The target is a VOC domain-containing protein from Verrucomicrobiota.

Target sequence: MVAKLDGPQFSGGANIAIKCPAHTYDQTVAFYRDTLALPLIEEESDGCIFQFGPNRLWIDKVPNLSHPDIWLEIETNDTEAASSFLKIHGVARRDEVENLREDFNGFFISDPAGVVHLVVGPEEV

Starting minibinder sequence: MTFLEELRRAKRRNPKNLLEILRRLSRGRFLAIARRHPDVDSPEARAEAQEVLAAARESLDDYPPFARRYMVDRLRRLGAAELAMAREARQ

Predicted starting complex, target first:
């Protein structure tokens, strides 16, 4: 059967973010960087990125956060179509999570468990 | 004109499309690095690639921190892919 695509395509993205409370941030980074010695891709004052098997693990320092959160990533071939499709299926956008600016090709949603996902579109090459 | 100055000029002229322009201009710089360096894994090639990423990071100084970090990492992956393609073509 040749299925005609009636909606957008989705796939899991490589990025996983731990939104880390400020009071445990340094210890969390030290765990991955020093104790586990995972490859460090980038380190800034409020966040870092590790190579995490096939994934990229982000540790993000968040002021005023009392418990850690996880953000996941979903890739799609068409963000506008994905937004419309998800709305029809009762999945609300979470634009309040972070201002991504108008020219960022992506948007936030939550799954039914409440886990935040960044939905991102294709980048031109 | 430095790459950072070029990016800032592009940002002023077309702020609504900066991310697209940033990607295109940065790709051109990674391609130039690949052409200048027989060994794309050399310390010199790596230093030039890091300069491209530093300029990109600075050009996004008014972006929210997550969006900025996300875009810089996308450029890092693009640069790594361009240099890897050059390495394979030479084997």
């Amino acid at each position: 059967m040749v299925a005609k695509l009636d909606g957008p395509q989705f796939s899991g993205g490589a990025n996983i973010a731990i939104k880390c409370p400020a009071h445990t941030y340094d210890q969390t980074v030290a765990f991955y960087r020093d104790t586990l010695a995972l490859p460090l891709i980038e380190e800034e004052s409020d966040g870092c990125i590790f190579q995490f098997g096939p994934n990229r693990l982000w540790i993000d320092k968040v002021p005023n956060l009392s418990h850690p959160d996880i953000w996941l990533e979903i890739e799609t071939n068409d963000t506008e179509a994905a937004s419309s499709f998800l709305k029809i299926h009762g999945v609300a956008r979470r634009d309040e999570v972070e201002n991504l600016r108008e020219d960022f090709n992506g948007f936030f949603i939550s799954d039914p468990a409440g886990v935040v996902h960044l939905v991102v579109g294709p980048e031109e090459v | 004109m430095t790459f950072l100055e070029e990016l800032r000029r592009a940002k002023r002229r077309n702020p609504k499309n900066l991310l697209e322009i940033l990607r295109r201009l940065s790709r051109g710089r990674f391609l130039a690095i690949a052409r200048r360096h027989p060994d794309v894994d050399s310390p010199e090639a790596r230093a030039e690639a890091q300069e491209v990423l530093a300029a990109a990071r600075e050009s996004l100084d008014d972006y929210p921190p997550f969006a900025r970090r996300y875009m810089v990492d996308r450029l890092r992956r693009l640069g790594a892919a361009e240099l890897a393609m050059a390495r394979e073509a030479r084997q």

All the structures and binding outcomes that follow are computed, not measured.

## Trial 1: D73F

Q: Is the mutation D73F, in the binder's fourth helix, worth making?

A: Not for binding, which is predicted to match the parent sequence, meaning the best design so far, here the starting one. D73 lies against target I49 and W58 and forms a salt bridge with target R56. Phenylalanine packs against all three, so added nonpolar contact may offset the lost charge pair. Only improvements are carried forward, and D73 stays.

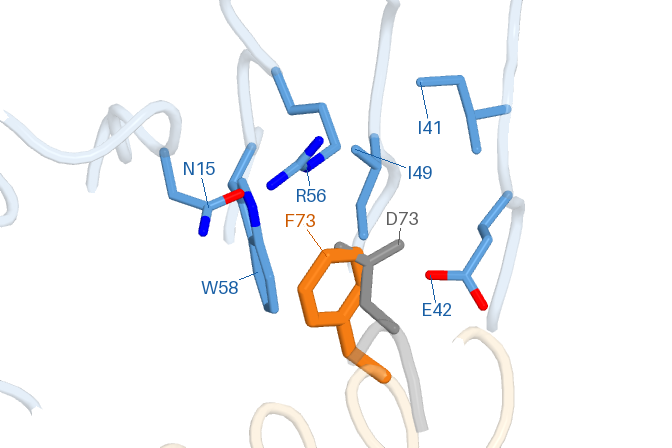
D73F, with the old side chain in gray, the new one in orange and target residues, including I49, R56 and W58, in blue. Only one of the repeated predictions is pictured each time, with dashes for its possible hydrogen bonds; the text counts only contacts that most of the models share.

## Trial 2: R69W

Q: How does R69W, one turn earlier in that helix, affect the bound state?

A: Its predicted stability is about the same. R69 rests on target G47 and W58 and pairs with target D60. Tryptophan gives up the salt bridge but spreads further, adding target E42, E44, C48 and I49. The broader contact plausibly compensates, without earning a place in the parent sequence.

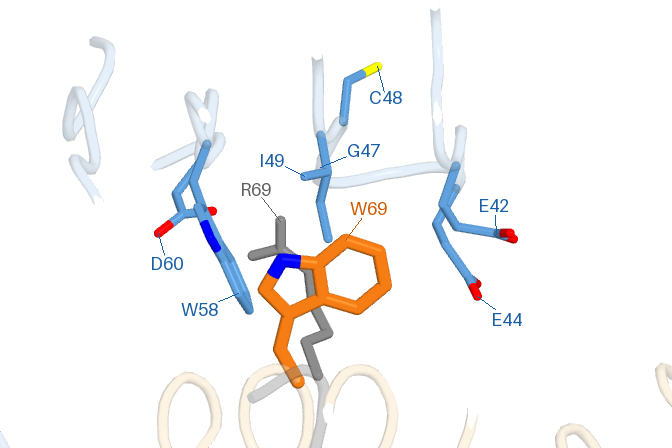
R69W among target E42, E44, G47, C48, I49, W58 and D60.

## Trial 3: Y70T

Q: Is Y70T, also in helix 4, likely to hurt the interaction?

A: Yes, a large loss of binding is predicted. Y70 packs against target W58, F104, L118 and V120 and hydrogen-bonds to target E73. With threonine, the binder cannot be placed reliably on the target. Threonine has a hydroxyl too, but is probably too short to fill this hydrophobic site or reach the glutamate.

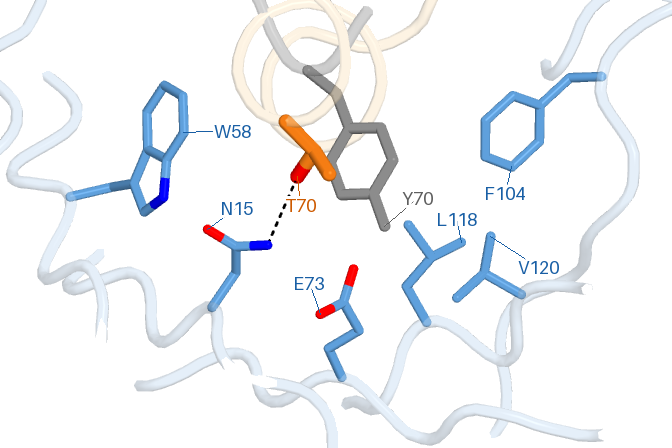
Y70T with target W58, E73, F104, L118 and V120.

## Trial 4: L19Y

Q: Does L19Y, in helix 2, bind better or worse than the parent sequence?

A: Neither; predicted binding is about the same. Tyrosine loses the leucine's packing against target D103 and F104 but keeps the backbone hydrogen bond to D103. A backbone bond needs no particular side chain, which may explain the tolerance.

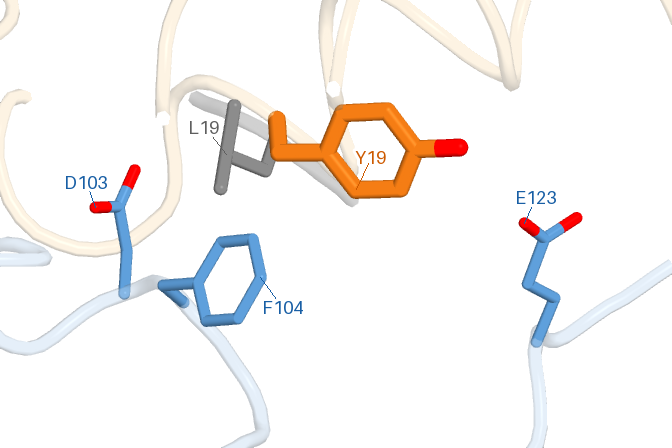
L19Y beside target D103, F104 and E123.

## Trial 5: R23K

Q: Suppose we make R23K, further along helix 2. Is it worth it?

A: Probably not, as no change in binding is expected. R23 leans on target E124, while lysine only grazes target E123 and E124. Binder M71 also loses its contact with target F104. The positive charge is preserved, and the lost packing seems to matter little.

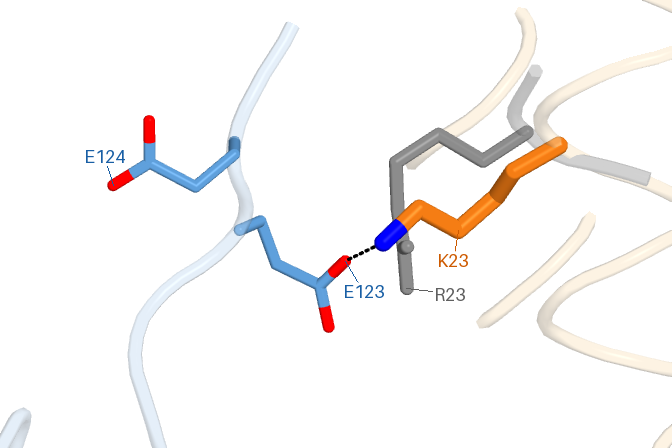
R23K near target E123 and E124.

## Trial 6: N17F

Q: What does N17F, in the loop before helix 2, do to the bound state?

A: The modelled complex is about as stable as before. N17 only brushes target D103, and phenylalanine finds no lasting partner. A large hydrophobic group presumably gains nothing without a surface to bury itself against.

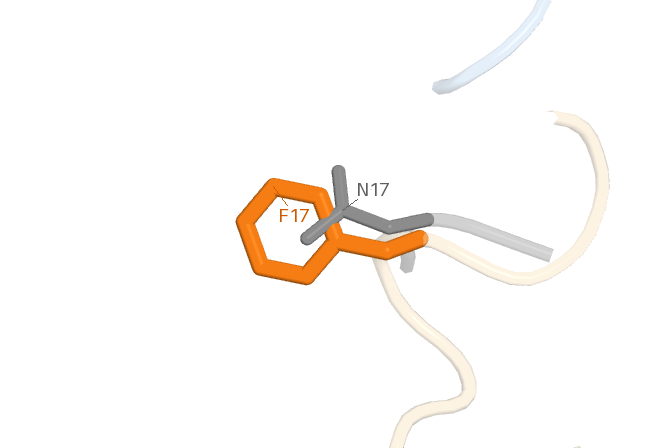
N17F, with no target residue near enough to draw.

## Trial 7: L18S

Q: Would L18S, early in helix 2, harm the interaction?

A: No, it is predicted to stay much the same. L18 hardly reaches target D103, whereas serine hydrogen-bonds to it, and binder R69 gains a salt bridge with target D46. New polar contacts must displace water, which may be why these bring no net benefit.

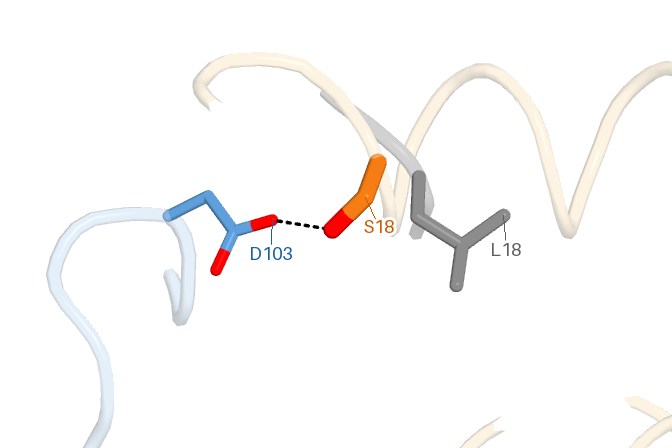
L18S next to target D103.

## Trial 8: D62P

Q: If we order D62P, in the loop before helix 4, should we expect tighter or weaker binding?

A: Neither; it is predicted to match the parent sequence. D62 forms a salt bridge with target R101, which proline only skims. Either that bridge contributes little or a stiffer loop makes up for it; the contacts cannot say which.

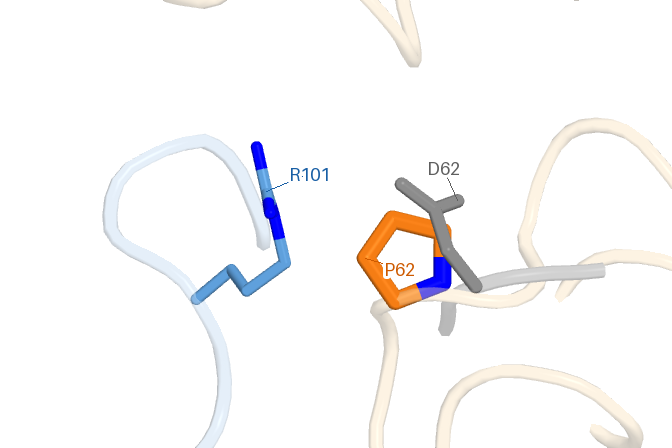
D62P beside target R101.

## Trial 9: R69Y

Q: Back in helix 4, is R69Y a worthwhile mutation?

A: Probably not; binding is predicted to fall. Arginine contacts target G47, W58 and D60, while the tyrosine variant yields no trustworthy bound arrangement. Lost charge cannot be the whole reason, since tryptophan is tolerated. Perhaps tyrosine offers neither arginine's salt bridge nor enough ring surface to replace it.

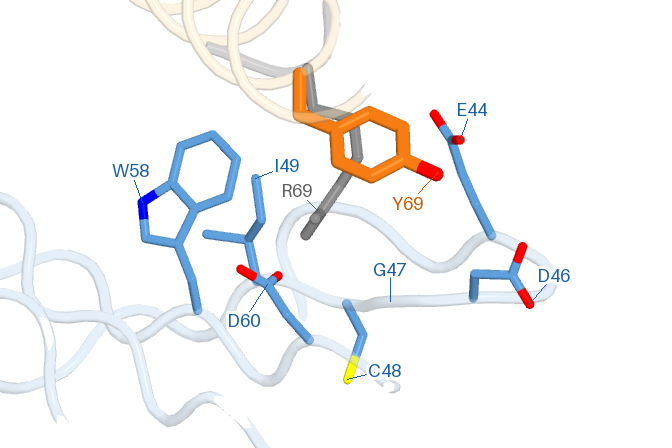
R69Y with nearby target residues, including D46, G47, W58 and D60.

## Trial 10: V72D

Q: How would you characterise the effect of V72D, in helix 4, on the bound state?

A: It is predicted to be strongly destabilised. V72 has no steady contact with the target, yet aspartate leaves the binder's placement uncertain, so lost contacts do not explain the result. Aspartate might weaken the helix or be repelled by nearby target E42 and E44.

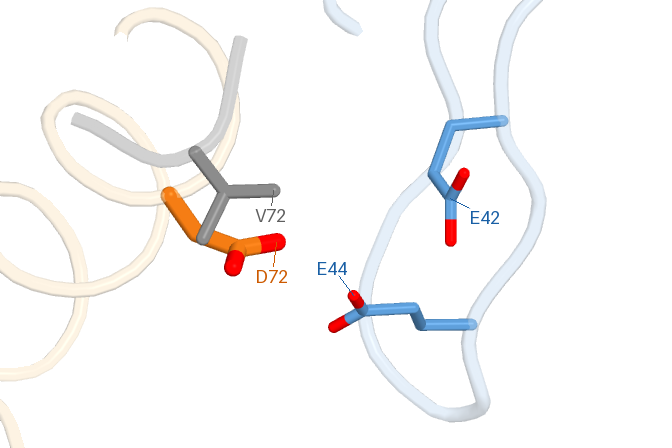
V72D near target E42 and E44.

## Trial 11: L18F

Q: Is L18F, in helix 2, likely to weaken the interaction?

A: No, it is predicted to help. Like leucine, phenylalanine makes only glancing contact with target D103. Elsewhere, binder Y63 now packs against that residue, and binder P64 loses its packing with target E98. The contacts give no clear explanation, though the ring may help settle neighbouring binder side chains. L18F joins the parent sequence.

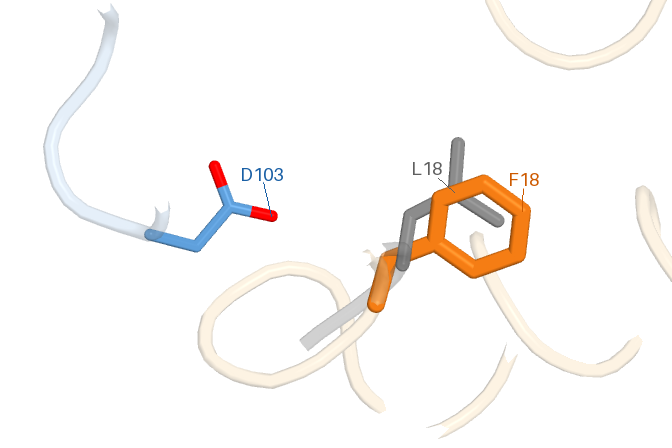
L18F alongside target D103.

## Trial 12: T2S

Q: Does adding T2S make the new parent sequence bind better or worse?

A: Neither, according to the prediction. Position 2 lies in the loop at the binder's N-terminus, where neither threonine nor serine holds a contact with the target. Such a conservative swap probably has little to act on, and T2 stays.

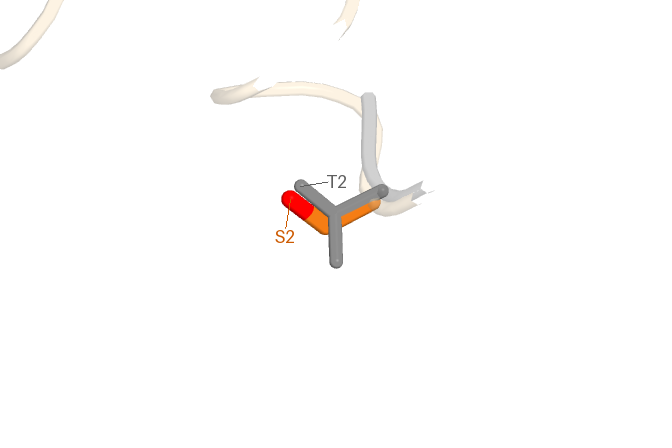
T2S, with no target residue within drawing distance.

## Trial 13: P65S

Q: Consider P65S, at the start of helix 4. Is it worth making?

A: Probably, yes; a gain in binding is predicted. Proline has only a marginal contact with target E98, and its side chain cannot hydrogen-bond. Serine does bond to target D46, and binder R69 gains a salbridge-type pairing with the same aspartate. That pairing also appears with L18S, without benefit, so the serine's own bond is the likelier cause. The parent sequence now carries L18F+P65S.

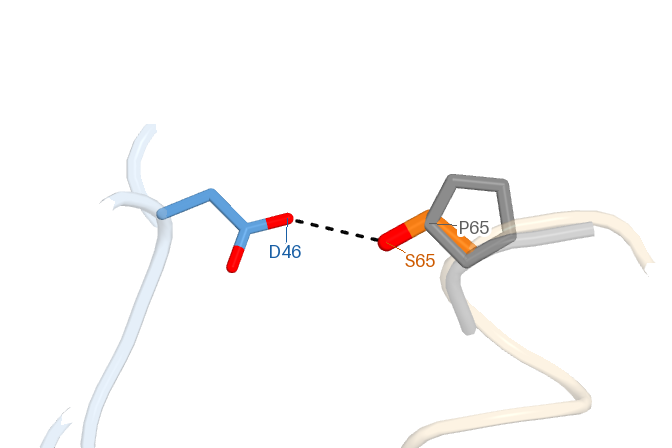
P65S next to target D46.

## Trial 14: Y70Q

Q: What is the impact of Y70Q on the bound state?

A: The prediction is a severe destabilisation. In the parent sequence, this helix 4 tyrosine bonds to target E73 and nestles against target F104, L118 and V120. Glutamine gives no dependable model of the complex. Like threonine, it can hydrogen-bond but lacks a ring, suggesting that polarity alone cannot satisfy this site.

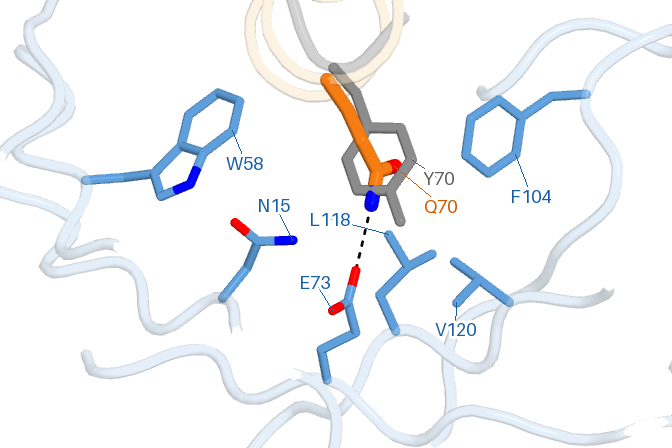
Y70Q among target W58, E73, F104, L118 and V120.

## Trial 15: D73S

Q: Should we expect D73S, in helix 4, to hurt the interaction?

A: No, computed binding holds about level. Serine keeps the contact with target W58 but loses target I49 and the salt bridge with target R56. Meanwhile, binder R77 pairs with target E123, and binder R76 leaves both target I41 and the like-charged R56. These shifts may cancel. Together with D73F, this suggests that the aspartate is replaceable, though it remains in the parent sequence.

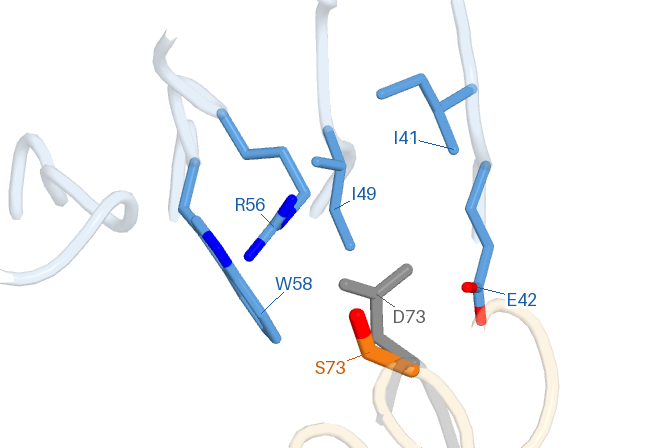
D73S with target I41, E42, I49, R56 and W58.

## Trial 16: R77P

Q: Would an R77P variant bind better or worse than the parent sequence?

A: Much worse, by prediction. R77 sits against target R56, another positive charge. Proline removes that encounter and makes no stable target contact. Binder R69 loses its bridge to target D46, while binder R23 and Y70 gain contacts with target E123 and W58, respectively. These exchanges hardly explain so large a drop. More likely proline, which lacks a backbone NH, disrupts helix 4.

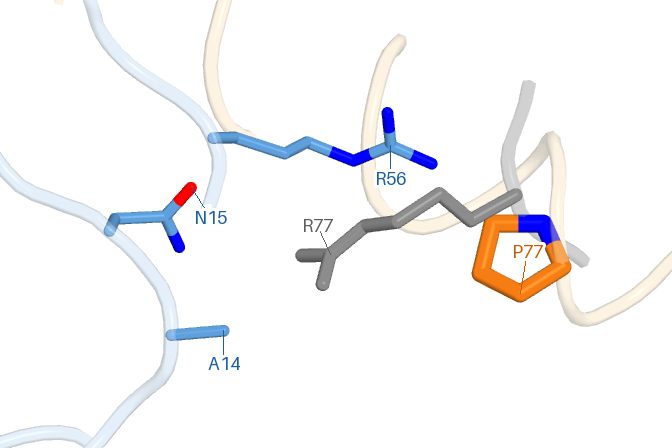
R77P near target A14, N15 and R56.

## Trial 17: R69T

Q: What about R69T in the same helix? Is it worth having?

A: No; binding is predicted to fall sharply. R69 now bridges to target D46 and D60 and lies against target G47 and W58. Threonine retains only W58, and a new contact between binder Y70 and that tryptophan does not rescue it. A short, neutral side chain apparently supplies neither charge pairing nor broad coverage.

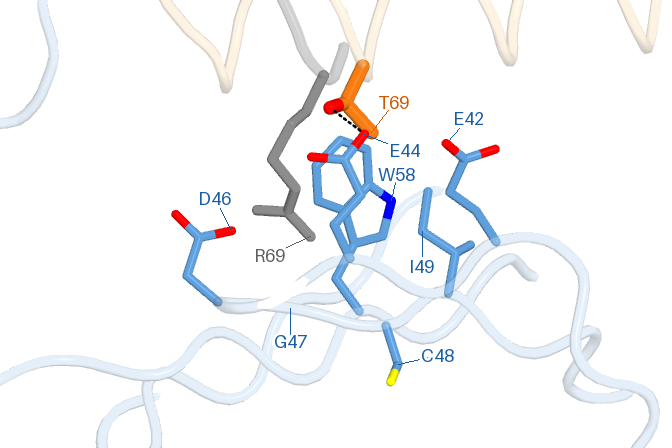
R69T with surrounding target residues, including D46, G47 and W58.

## Trial 18: R77D

Q: How does the bound state respond to R77D, in helix 4?

A: It is predicted to be stabilised. Reversing the charge turns a likely repulsion from target R56 into a salt bridge. Binder R23 also pairs with target E123, and binder E20 comes to rest against target E124. Unlike proline, aspartate presumably relieves the repulsion while leaving the helix intact. R77D is carried forward.

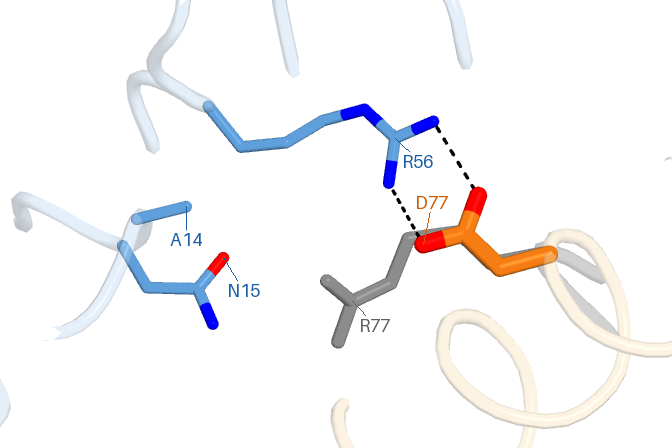
R77D beside target A14, N15 and R56.

## Trial 19: F18E

Q: Is F18E, in helix 2, likely to damage the interaction?

A: Yes, weaker binding is predicted. Glutamate keeps the backbone hydrogen bond that F18 now makes to target D103 and adds a salt bridge with target R101. However, binder K11 ends up close to that same positive residue, and binder Y63 and F66 lose their packing with target D103 and L100, respectively. New contacts from binder P64 and F66 to target E98 seem not to compensate. The Y63 packing arrives and leaves with F18, hinting at an indirect role for the ring. F18 stays.

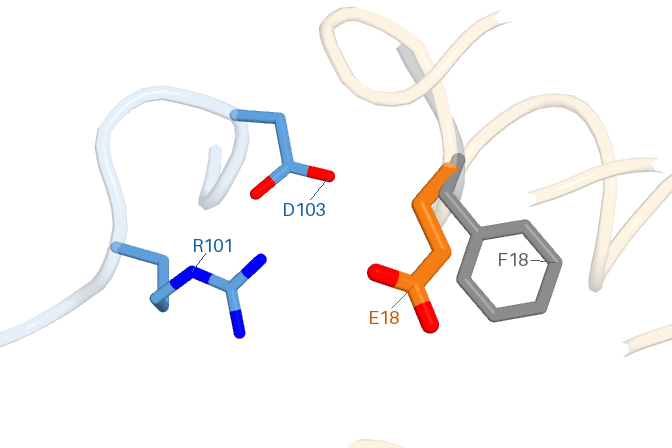
F18E with target R101 and D103.

## The best design

The best design is L18F+P65S+R77D. It is predicted to bind far better than the starting sequence, and its interface is modelled with confidence.

Final sequence: MTFLEELRRAKRRNPKNFLEILRRLSRGRFLAIARRHPDVDSPEARAEAQEVLAAARESLDDYPSFARRYMVDRLRDLGAAELAMAREARQ

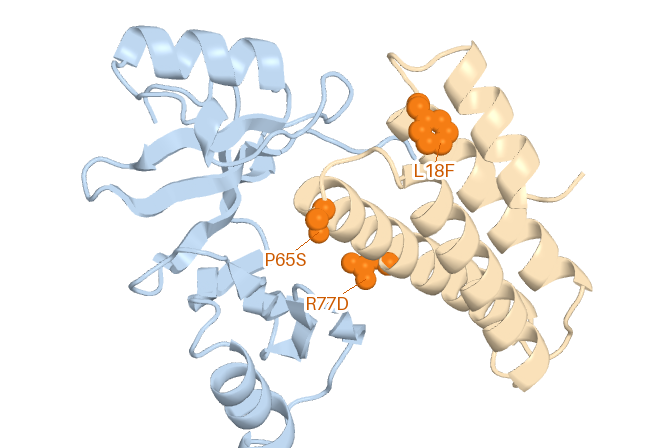
The whole final complex, with the target in pale blue, the binder in pale orange and the side chains from L18F+P65S+R77D as orange spheres.

## What this target wants from a binder

The predictions favor an interface built on an intact helix 4. Binder position 70 does best as tyrosine, with its ring against target F104, L118 and V120 and a hydrogen bond to target E73. Position 69 suits arginine, which covers target G47 and W58 and reaches target D60; of the replacements tried, only tryptophan keeps pace. Binder F66 also sits among hydrophobic target residues, and binder R57, R74 and R76 pair with target glutamates, although no trial tests these positions.

Around that core, the predictions favor an aspartate at binder position 77 facing target R56, a serine at 65 that can bond to target D46, and a phenylalanine at 18, whose benefit seems indirect. Binder positions 2, 17, 19, 23, 62 and 73 tolerate the mutations tried, without predicted gain.

The predictions argue against smaller polar residues at 70, threonine or tyrosine at 69, aspartate at 72, proline at 77 and glutamate in place of F18. They do not reward every added hydrogen bond or salt bridge, and appear to favor those that leave the helix and the surrounding packing in place.